# Sequence changes in an antibody Fv against a PqqD family protein

The target is a PqqD family protein from Eubacteriales.

Target sequence: MQIKPGFAMRKIAGSNIVVPVGAASSDFNGMITLNDTGAFLWNCFLQPTTEAQVVEALMNEYEVERQRAAADVAHFAALLRENDLLAE

Starting Fv, numbered sequentially along each chain: VH: DVQLVESGGGLVQPGGSRKLSCAASGFTFSDYMMHWVRQAPEMGLEWVAYILDDGSITYYGDTVKGRFTISRDNPKNTLFLQMTSLRSEDTAMYYCARHIDDPDLARGDMDYWGQGTSVTVSS VL: NIMLTQSPSSLAVSAGERVTMSCKSTQSLLLFGSDTNLLAWYQQKPGQSPKLLIYWASTRYSGVPDRFTGSGSGTDFTLTINSVQPEDLAVYYCHQNLRGFTFGGGTKLEIK

Modelled complex:
């Protein structure tokens, strides 16, 4: 699974803002705001990956138990799918 | 003493064009993201457009995308809205608004608004 | 797109009464991984431009009287005015900036 192409993320005043660029700007009707954890997960999904691999990455970056990390990653992946941002 | 003053409104024919300006003072304009928001007579608020502090990224509401262009001239402390292919439903008061830039607020909202400039598209 | 529904569309109360108005979102406004909801409340008095009252669902903007209280989380939000004053006659709008920018339809408050 991987985030679809055509998005850029920029940190502004402590927020991370995801916007469509190029061809995606004609199809995507949203600007997405993420905190630092969300931005970390966004970057994990920029390359082909699995939820299990992203769970390992999150646990390596943060002090979090596996069950909570898995729940957070599943929740973030669901947000990506809900917004049609994820290529399976 | 933050101040935003819109200008350039008036009467325009359907299919016509109009360029709005917003003059900023009392703050460092180039540090702030900016918005245009409109309000049709006796109606609610509708967000129109957004531009980053350096002008590098713009974003538009569905009802204006492809017809309106937001831009800024940071040396002149001025925000613009170029409107084309105007329709009767574009008749509104147009406000410019500053997006709050506070490291502690991270993602605030629109803290200062201008008085607005009126655009009437005759039908 | 995130839609915001405000209720009631209008209400009238006497000065000194407590007023509550609702804003409901079609999607959670909670910033991922935090307790912060990206919802704001605006006051627009007759003939004036909107003014920011509340951001992050419950934080008063500078200079806003403490009779204005924002509450709620996720999809359900409330603005409360604990003792309405005559100068509170206005339309109140909620606004989200989690994904894009969306205003609610407004609640008109009148003072009897």
């Amino acid at each position: 699974m991987q985030i679809k192409p055509g998005f850029a993320m920029r940190k502004i005043a402590g927020s991370n803002i995801v916007v469509p660029v190029g061809a995606a700007s004609s199809d995507f009707n949203g600007m997405i705001t993420l905190n630092d954890t969300g931005a970390f997960l966004w970057n994990c999904f920029l390359q082909p990956t699995t939820e299990a691999q992203v769970v390992e990455a999150l646990m390596n970056e943060y002090e979090v138990e596996r069950q909570r990390a898995a729940a957070d990653v599943a929740h973030f992946a669901a947000l990506l799918r809900e917004n049609d941002l994820l290529a399976e | 003493d933050v101040q935003l003053v819109e200008s350039g409104g008036g009467l325009v024919q359907p299919g016509g064009s109009r360029k709005l300006s917003c003059a900023a003072s009392g703050f460092t304009f180039s540090d702030y993201m900016m918005h245009w928001v409109r309000q049709a007579p006796e109606m609610g608020l509708e967000w129109v457009a957004y531009i980053l502090d350096d002008g590098s990224i713009t974003y538009y509401g569905d009802t204006v995308k492809g017809r309106f262009t937001i831009s800024r001239d940071n040396p002149k402390n001025t925000l613009f809205l170029q409107m084309t292919s105007l329709r009767s439903e574009d008749t509104a008061m147009y406000y410019c608004a500053r997006h709050i830039d506070d490291p502690d607020l991270a993602r605030g909202d629109m803290d200062y608004w201008g008085q607005g400039t009126s655009v009437t598209v005759s039908s | 797109n995130i839609m915001l529904t405000q209720s009631p569309s209008s209400l009238a109360v006497s000065a000194g009464e407590r007023v509550t108005m609702s804003c409901k979102s079609t999607q959670s406004l909670l910033l991922f991984g935090s307790d912060t909801n990206l919802l704001a409340w605006y006051q627009q008095k007759p003939g004036q431009s909107p003014k920011l009252l509340i951001y992050w669902a419950s934080t008063r903007y500078s200079g806003v009287p403490d009779r204005f209280t924002g509450s709620g989380s996720g999809t359900d939000f409330t603005l409360t005015i604990n003792s309405v004053q005559p100068e509170d006659l206005a339309v109140y709008y909620c606004h989200q900036n989690l994904r894009g920018f969306t205003f609610g339809g407004g609640t008109k408050l009148e003072i009897k």

All structures and shifts in binding described here are predictions, not measurements.

## Mutant 1

The heavy-chain changes are M to F at position 33 and D to E at position 53. M33 grazes target I12, and D53 forms a salt bridge with target R10. In silico, affinity is on par with the reference (the best design so far, here the starting Fv), so neither change is kept. F33 rests against target I12, but E53 lacks the salt bridge; the effects may cancel.

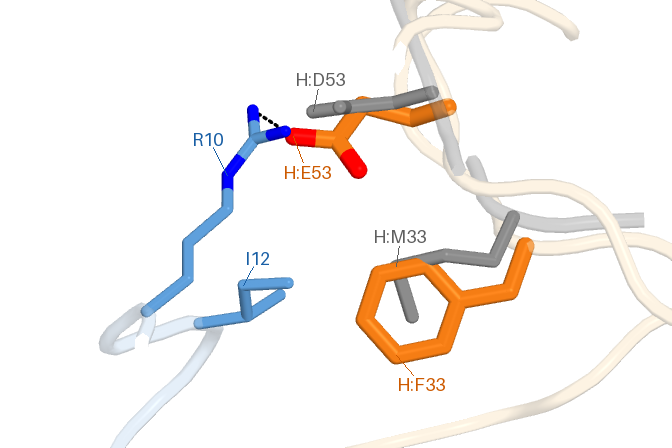
Heavy-chain M to F at position 33 and D to E at position 53, with old side chains gray, new ones orange, and target R10 and I12 blue. The close-ups each come from a single predicted structure, whose polar contacts are dashed; a bond that most other predictions lack is treated as absent in the text.

## Mutant 2

The heavy-chain changes are I to V at position 57 and R to I at position 107. I57 contacts target V19, while R107 contacts target S15 and T33. Predicted affinity improves, and this mutant becomes the reference. V57 still meets V19, and I107 retains the T33 contact and a backbone hydrogen bond to S15. Such similar contacts do not explain the gain.

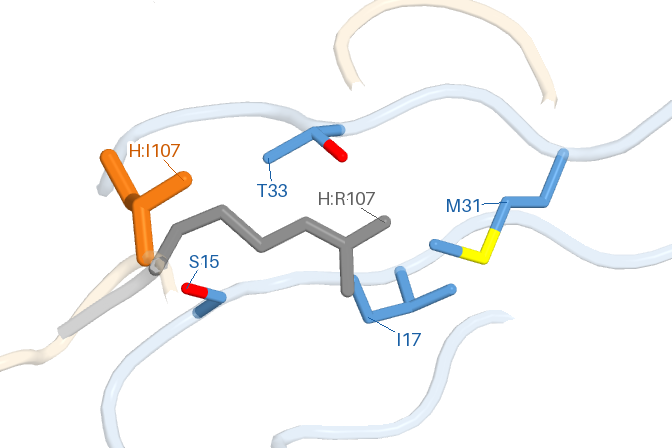
Heavy-chain R to I at position 107, with target S15, I17, M31 and T33.

## Mutant 3

Heavy-chain I to S at position 100 accompanies light-chain F to I at position 101. I100 grazes target A13, and F101 lies against target M31. For modelled binding, the pair is neutral and is not kept. S100 has no stable contact, while I101 still meets M31, suggesting that an aliphatic side chain can serve there.

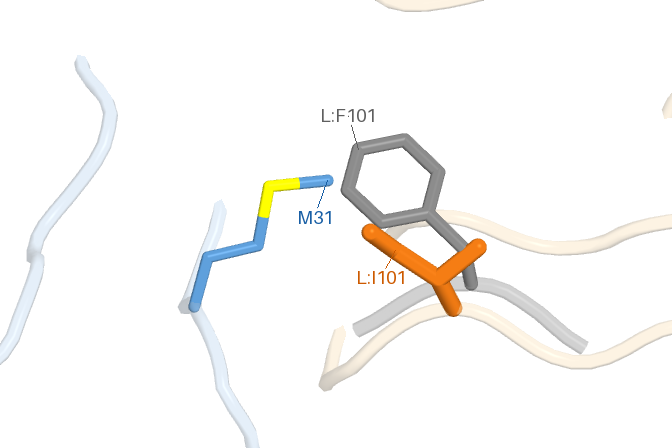
Light-chain F to I at position 101, with target M31.

## Mutant 4

Heavy-chain H to F at position 99 accompanies light-chain R to S at position 99. The histidine has no stable target contact; the arginine only skims target M31, I32, L79 and N83. This mutant is predicted to rank far above the reference and replaces it.

Light-chain S99 hydrogen-bonds to target N29 and N83 and touches L79, while heavy-chain F99 makes no lasting contact. Light-chain Q27 gains a hydrogen bond to target E82, and light-chain F32 reaches target L34 and L79. A small hydroxyl group plausibly fits between the two target amides better than arginine does, although neither change is tested alone.

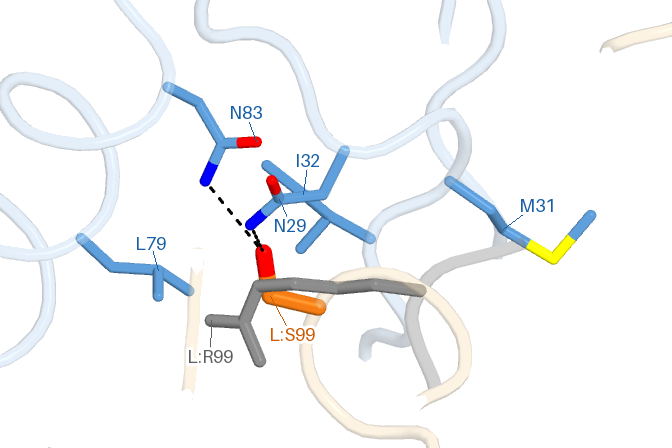
Light-chain R to S at position 99, with target N29, L79 and N83.

## Mutant 5

The light-chain changes are F to W at position 32 and F to P at position 101. F32 nestles among target L34, G38, H75, F76 and L79, and F101 contacts target M31. Computed affinity declines sharply, and the reference stands. The mutant cannot be placed reliably on the target, so its contacts are unknown. Tryptophan may be too bulky, or proline may distort CDR-L3.

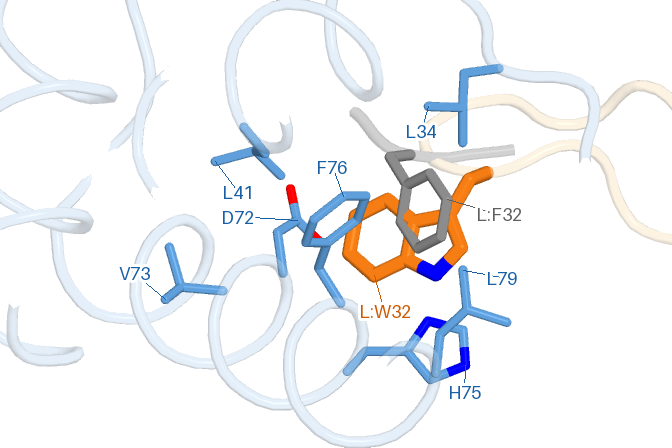
Light-chain F to W at position 32, with target L34, H75, F76 and L79.

## Mutant 6

The light-chain changes are L to V at position 30 and F to I at position 32. L30 skims target R68 and H75, while F32 occupies the largely helical pocket around target F76. Predicted affinity worsens, and both are dropped. V30 grazes H75; I32 meets target D72, H75 and F76 but misses L34, G38 and L79. Isoleucine probably fills the pocket less fully than a phenyl ring.

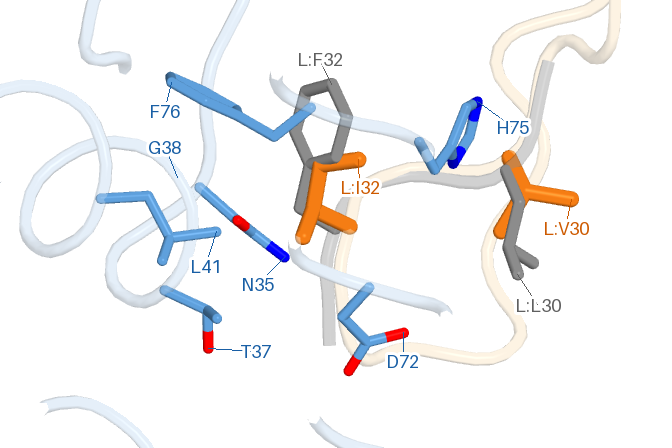
Light-chain L to V at position 30 and F to I at position 32, with target D72, H75 and F76.

## Mutant 7

The light-chain changes are S to R at position 28 and L to F at position 98. S28 touches target H75 and makes a backbone hydrogen bond to it; L98 pairs backbone to backbone with target T33. For predicted binding, the combination is detrimental and is discarded. F98 keeps the pairing and reaches target L79, while R28 touches H75 without the bond. Hydrogen bonds to target E82 and R68 also disappear, and these losses may outweigh the added packing.

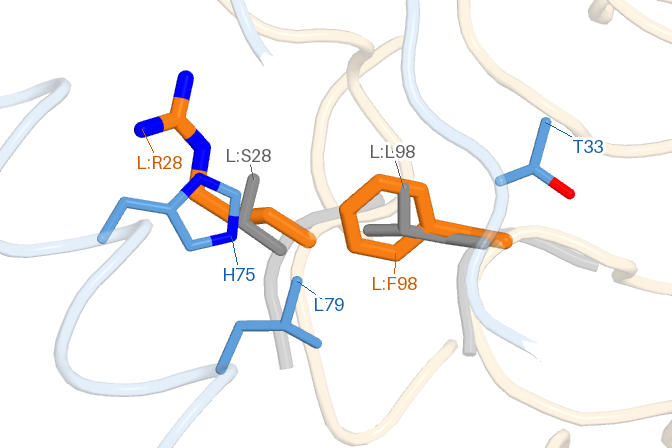
Light-chain S to R at position 28 and L to F at position 98, with target T33, H75 and L79.

## Mutant 8

The light-chain changes are F to G at position 32 and G to L at position 33. F32 fills its pocket, while G33 skims target T37, R68 and D72. The mutant is expected to rank far below the reference, which stands. L33 contacts target T37, L58 and D72, but G32 only brushes N35 and D72. The neighboring leucine apparently cannot compensate for an emptied pocket.

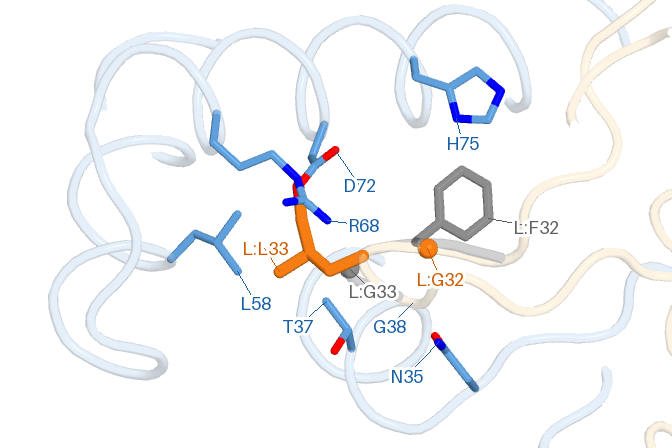
Light-chain F to G at position 32 and G to L at position 33, with target N35, T37, L58 and D72.

## Mutant 9

The light-chain changes are D to V at position 35 and L to V at position 38. D35 forms a salt bridge with target R68, and L38 touches target T33. In silico, affinity matches the reference, which is retained. Neither valine holds a target contact. The original interactions may be dispensable, or offset by new contacts from light-chain F32 and G33 to target L41 and D72.

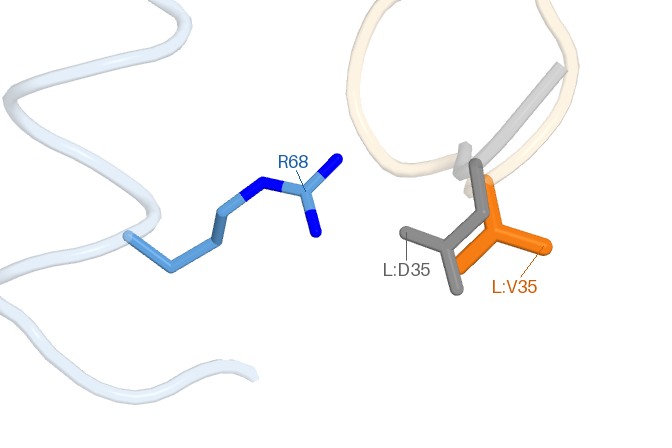
Light-chain D to V at position 35, with target R68.

## Mutant 10

Heavy-chain Y to H at position 59 accompanies light-chain L to F at position 38. Y59 lies against target P20, F28 and G30 and hydrogen-bonds to the F28 backbone; L38 touches target T33. Predicted affinity worsens greatly, and both are dropped. F38 still meets T33, but H59 keeps only G30. Histidine probably lacks the reach of tyrosine and its hydroxyl, though the light-chain change may contribute.

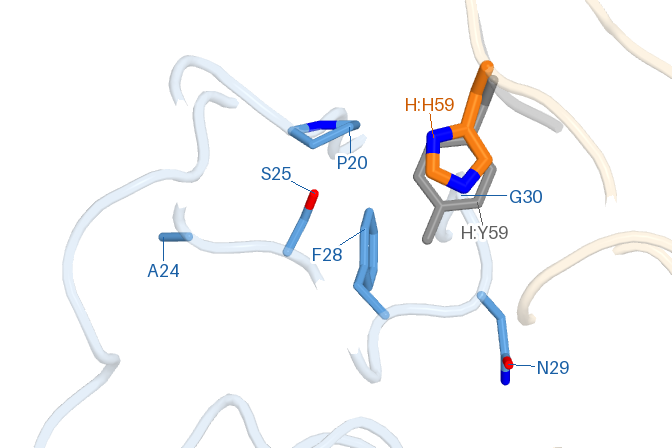
Heavy-chain Y to H at position 59, with target P20, F28 and G30.

## Mutant 11

The light-chain changes are Q to L at position 27 and S to Q at position 99. Q27 hydrogen-bonds to target E82, and S99 to target N29 and N83. For modelled binding, the pair is detrimental and is not kept. L27 trades the E82 bond for contact with target L79. Q99 bonds to N83 and the N29 backbone while pressing against target I32 and L79. The lost bond or crowding at position 99 could be responsible.

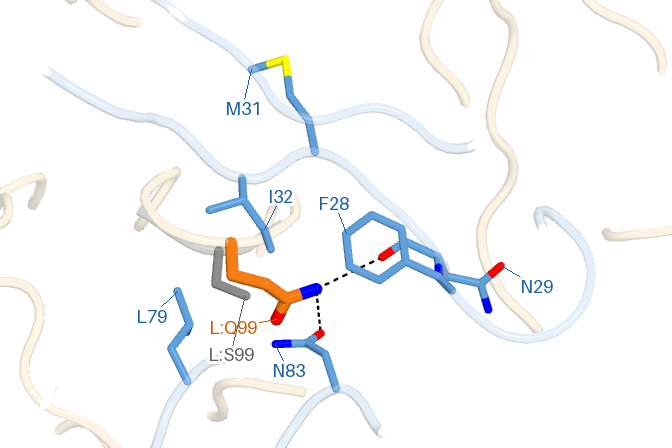
Light-chain S to Q at position 99, with target N29, I32, L79 and N83.

## Mutant 12

The light-chain changes are S to T at position 28 and S to I at position 99. S28 has a backbone hydrogen bond to target H75, and S99 bridges target N29 and N83. The mutant is predicted to rank far below the reference and is discarded. T28 merely brushes H75, and I99 contacts target F28, I32, L79 and N83 without hydrogen bonds. Extra nonpolar contact seems a poor substitute for the lost polar interactions.

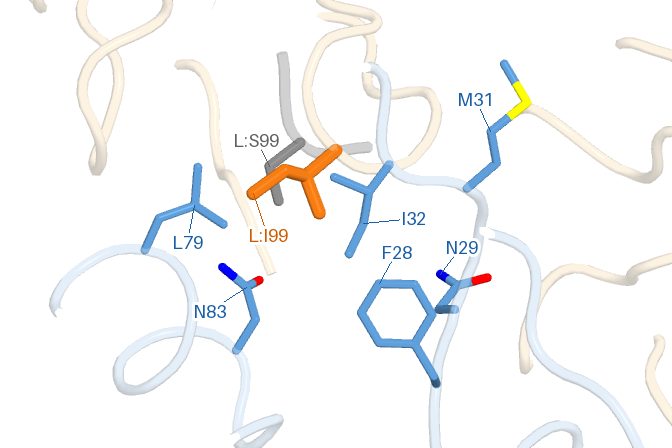
Light-chain S to I at position 99, with target F28, N29, I32 and N83.

## Mutant 13

The light-chain changes are Q to Y at position 27 and L to F at position 98. Q27 bonds to target E82, and L98 to the target T33 backbone. Computed affinity improves, making this the new reference.

Y27 lies along target H75, L79 and E82, hydrogen-bonding to H75 and to the backbones of H75 and L79. F98 retains the T33 bond and adds L79, so both rings cover one helix. Because F98 also appears in mutant 7, the different outcome points to the accompanying changes.

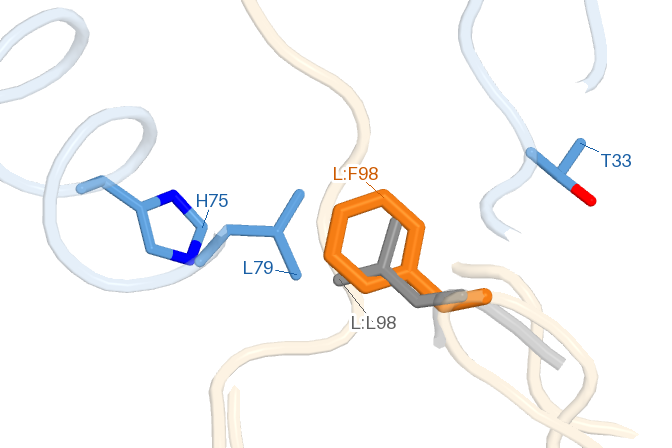
Light-chain L to F at position 98, with target T33, H75 and L79.

## Mutant 14

The light-chain changes are Y to F at position 27 and S to K at position 28. Y27 contacts target H75, L79 and E82, and S28 touches H75. Predicted affinity improves, and both changes enter the reference. F27 covers target H75, A78 and L79, while K28 touches H75 and restores a backbone hydrogen bond to it. The ring at position 27 therefore seems to matter more than the hydroxyl.

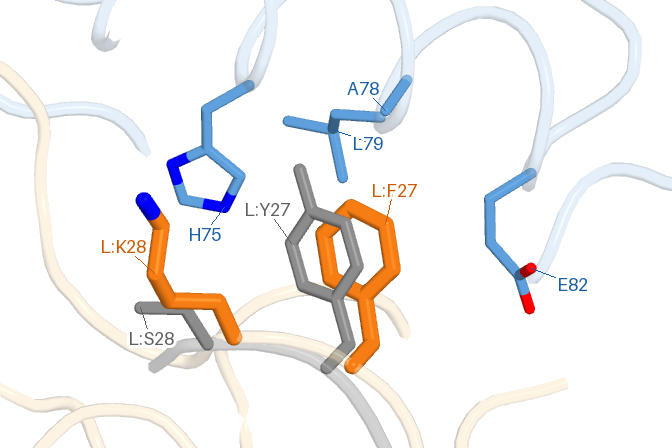
Light-chain Y to F at position 27 and S to K at position 28, with target H75, A78, L79 and E82.

## Mutant 15

Heavy-chain Y to H at position 59 accompanies light-chain F to N at position 32. Y59 contacts target P20, F28 and G30; F32 now contacts target L34, T37, G38, L41, H75, F76 and L79. For predicted binding, the pair is detrimental and is dropped. H59 again keeps only G30. N32 touches L41 and F76 and bonds to the target D72 backbone. Reduced packing at both sites is the likely cost.

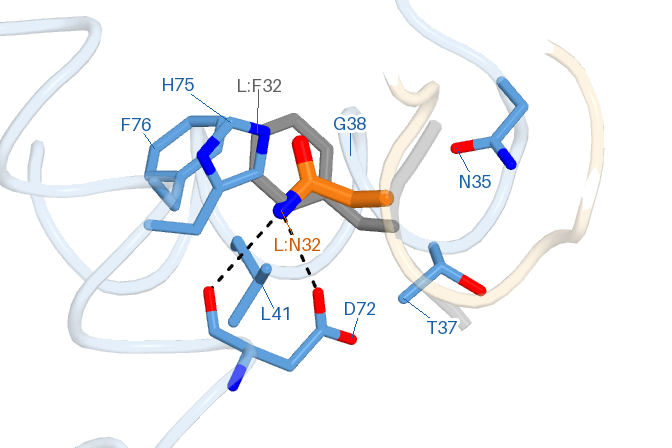
Light-chain F to N at position 32, with target L41, D72 and F76.

## Mutant 16

Heavy-chain Y to R at position 50 accompanies light-chain F to T at position 32. Y50 lies against target G30 and M31 and bonds to the G30 backbone; F32 fills its pocket. The mutant is expected to rank far below the reference, which stands. R50 keeps only M31, and heavy-chain Y59 loses its bond to target F28. T32 meets target T37, G38 and L41 but not H75, F76 or L79. Both sites probably suffer.

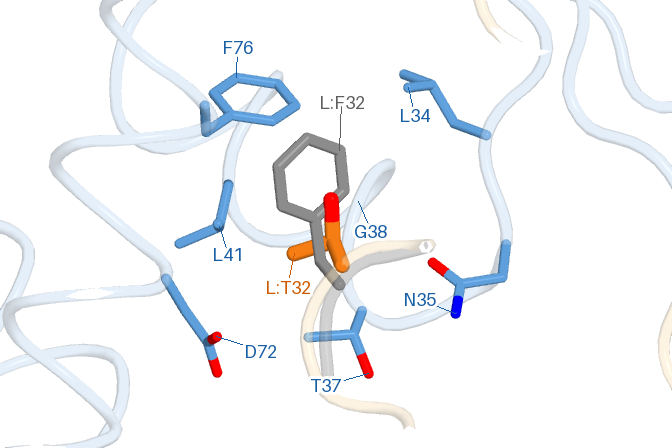
Light-chain F to T at position 32, with target T37, G38, L41 and F76.

## Mutant 17

Heavy-chain G to A at position 108 accompanies light-chain F to I at position 101. G108 grazes target S15, and F101 contacts target M31. In silico, affinity is level with the reference, and neither is kept. A108 has no persistent contact, while I101 preserves the M31 contact, consistent with the tolerance seen in mutant 3.

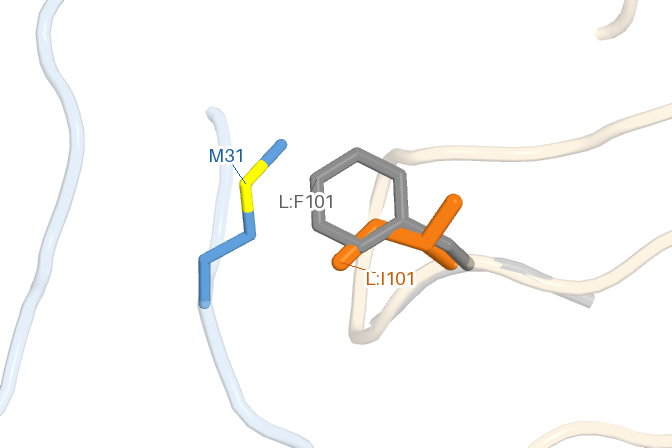
Light-chain F to I at position 101, with target M31.

## Mutant 18

Heavy-chain S to E at position 56 accompanies light-chain S to Y at position 34. S56 hydrogen-bonds to target R10, and S34 has a backbone hydrogen bond to target R68. Predicted affinity is maintained, and the reference is unchanged. E56 holds no target contact, and Y34 leans on R68. Heavy-chain D53 regains its R10 salt bridge, perhaps offsetting the lost bonds.

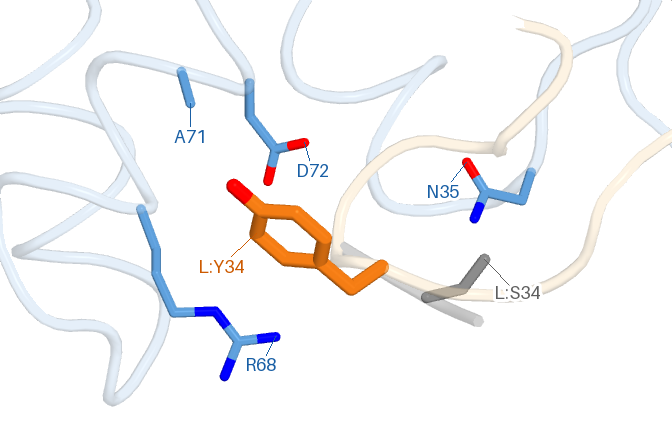
Light-chain S to Y at position 34, with target N35, R68, A71 and D72.

## Final design and target preferences

Mutant 14 is the best design overall, with predicted binding far better than the starting Fv. It carries heavy-chain V57, F99 and I107 and light-chain F27, K28, F98 and S99.

Final Fv: VH: DVQLVESGGGLVQPGGSRKLSCAASGFTFSDYMMHWVRQAPEMGLEWVAYILDDGSVTYYGDTVKGRFTISRDNPKNTLFLQMTSLRSEDTAMYYCARFIDDPDLAIGDMDYWGQGTSVTVSS VL: NIMLTQSPSSLAVSAGERVTMSCKSTFKLLLFGSDTNLLAWYQQKPGQSPKLLIYWASTRYSGVPDRFTGSGSGTDFTLTINSVQPEDLAVYYCHQNFSGFTFGGGTKLEIK

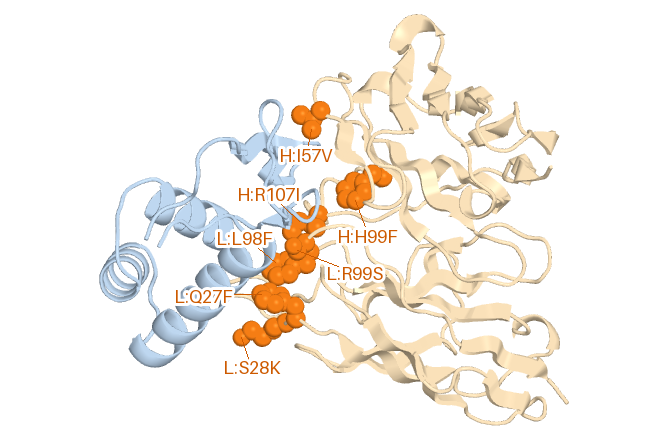
The final complex, with the target pale blue, the binder pale orange and side chains that differ from the start as orange spheres.

Because changes come in pairs, preferences at single positions are inferences. The predictions favor phenylalanine at light-chain position 32, in the pocket lined by target L34, L41, H75, F76 and L79; every mutant replacing it fares worse. They also favor an aromatic ring at light-chain position 27, alongside light-chain F98, over target H75 and L79, and a small, polar serine at light-chain position 99 between target N29 and N83. Heavy-chain Y50 and Y59 appear suited to the target loop around F28 and G30, where they combine packing with hydrogen bonds to the backbone. The CDR-L3 backbone pairs with target M31 and T33, and light-chain position 101 accepts phenylalanine or isoleucine.

The predictions argue against shrinking or enlarging light-chain F32, adding bulk at light-chain position 99, or replacing either heavy-chain tyrosine. Salt bridges to target R10 and R68 appear less important than well-fitted rings and hydrogen bonds.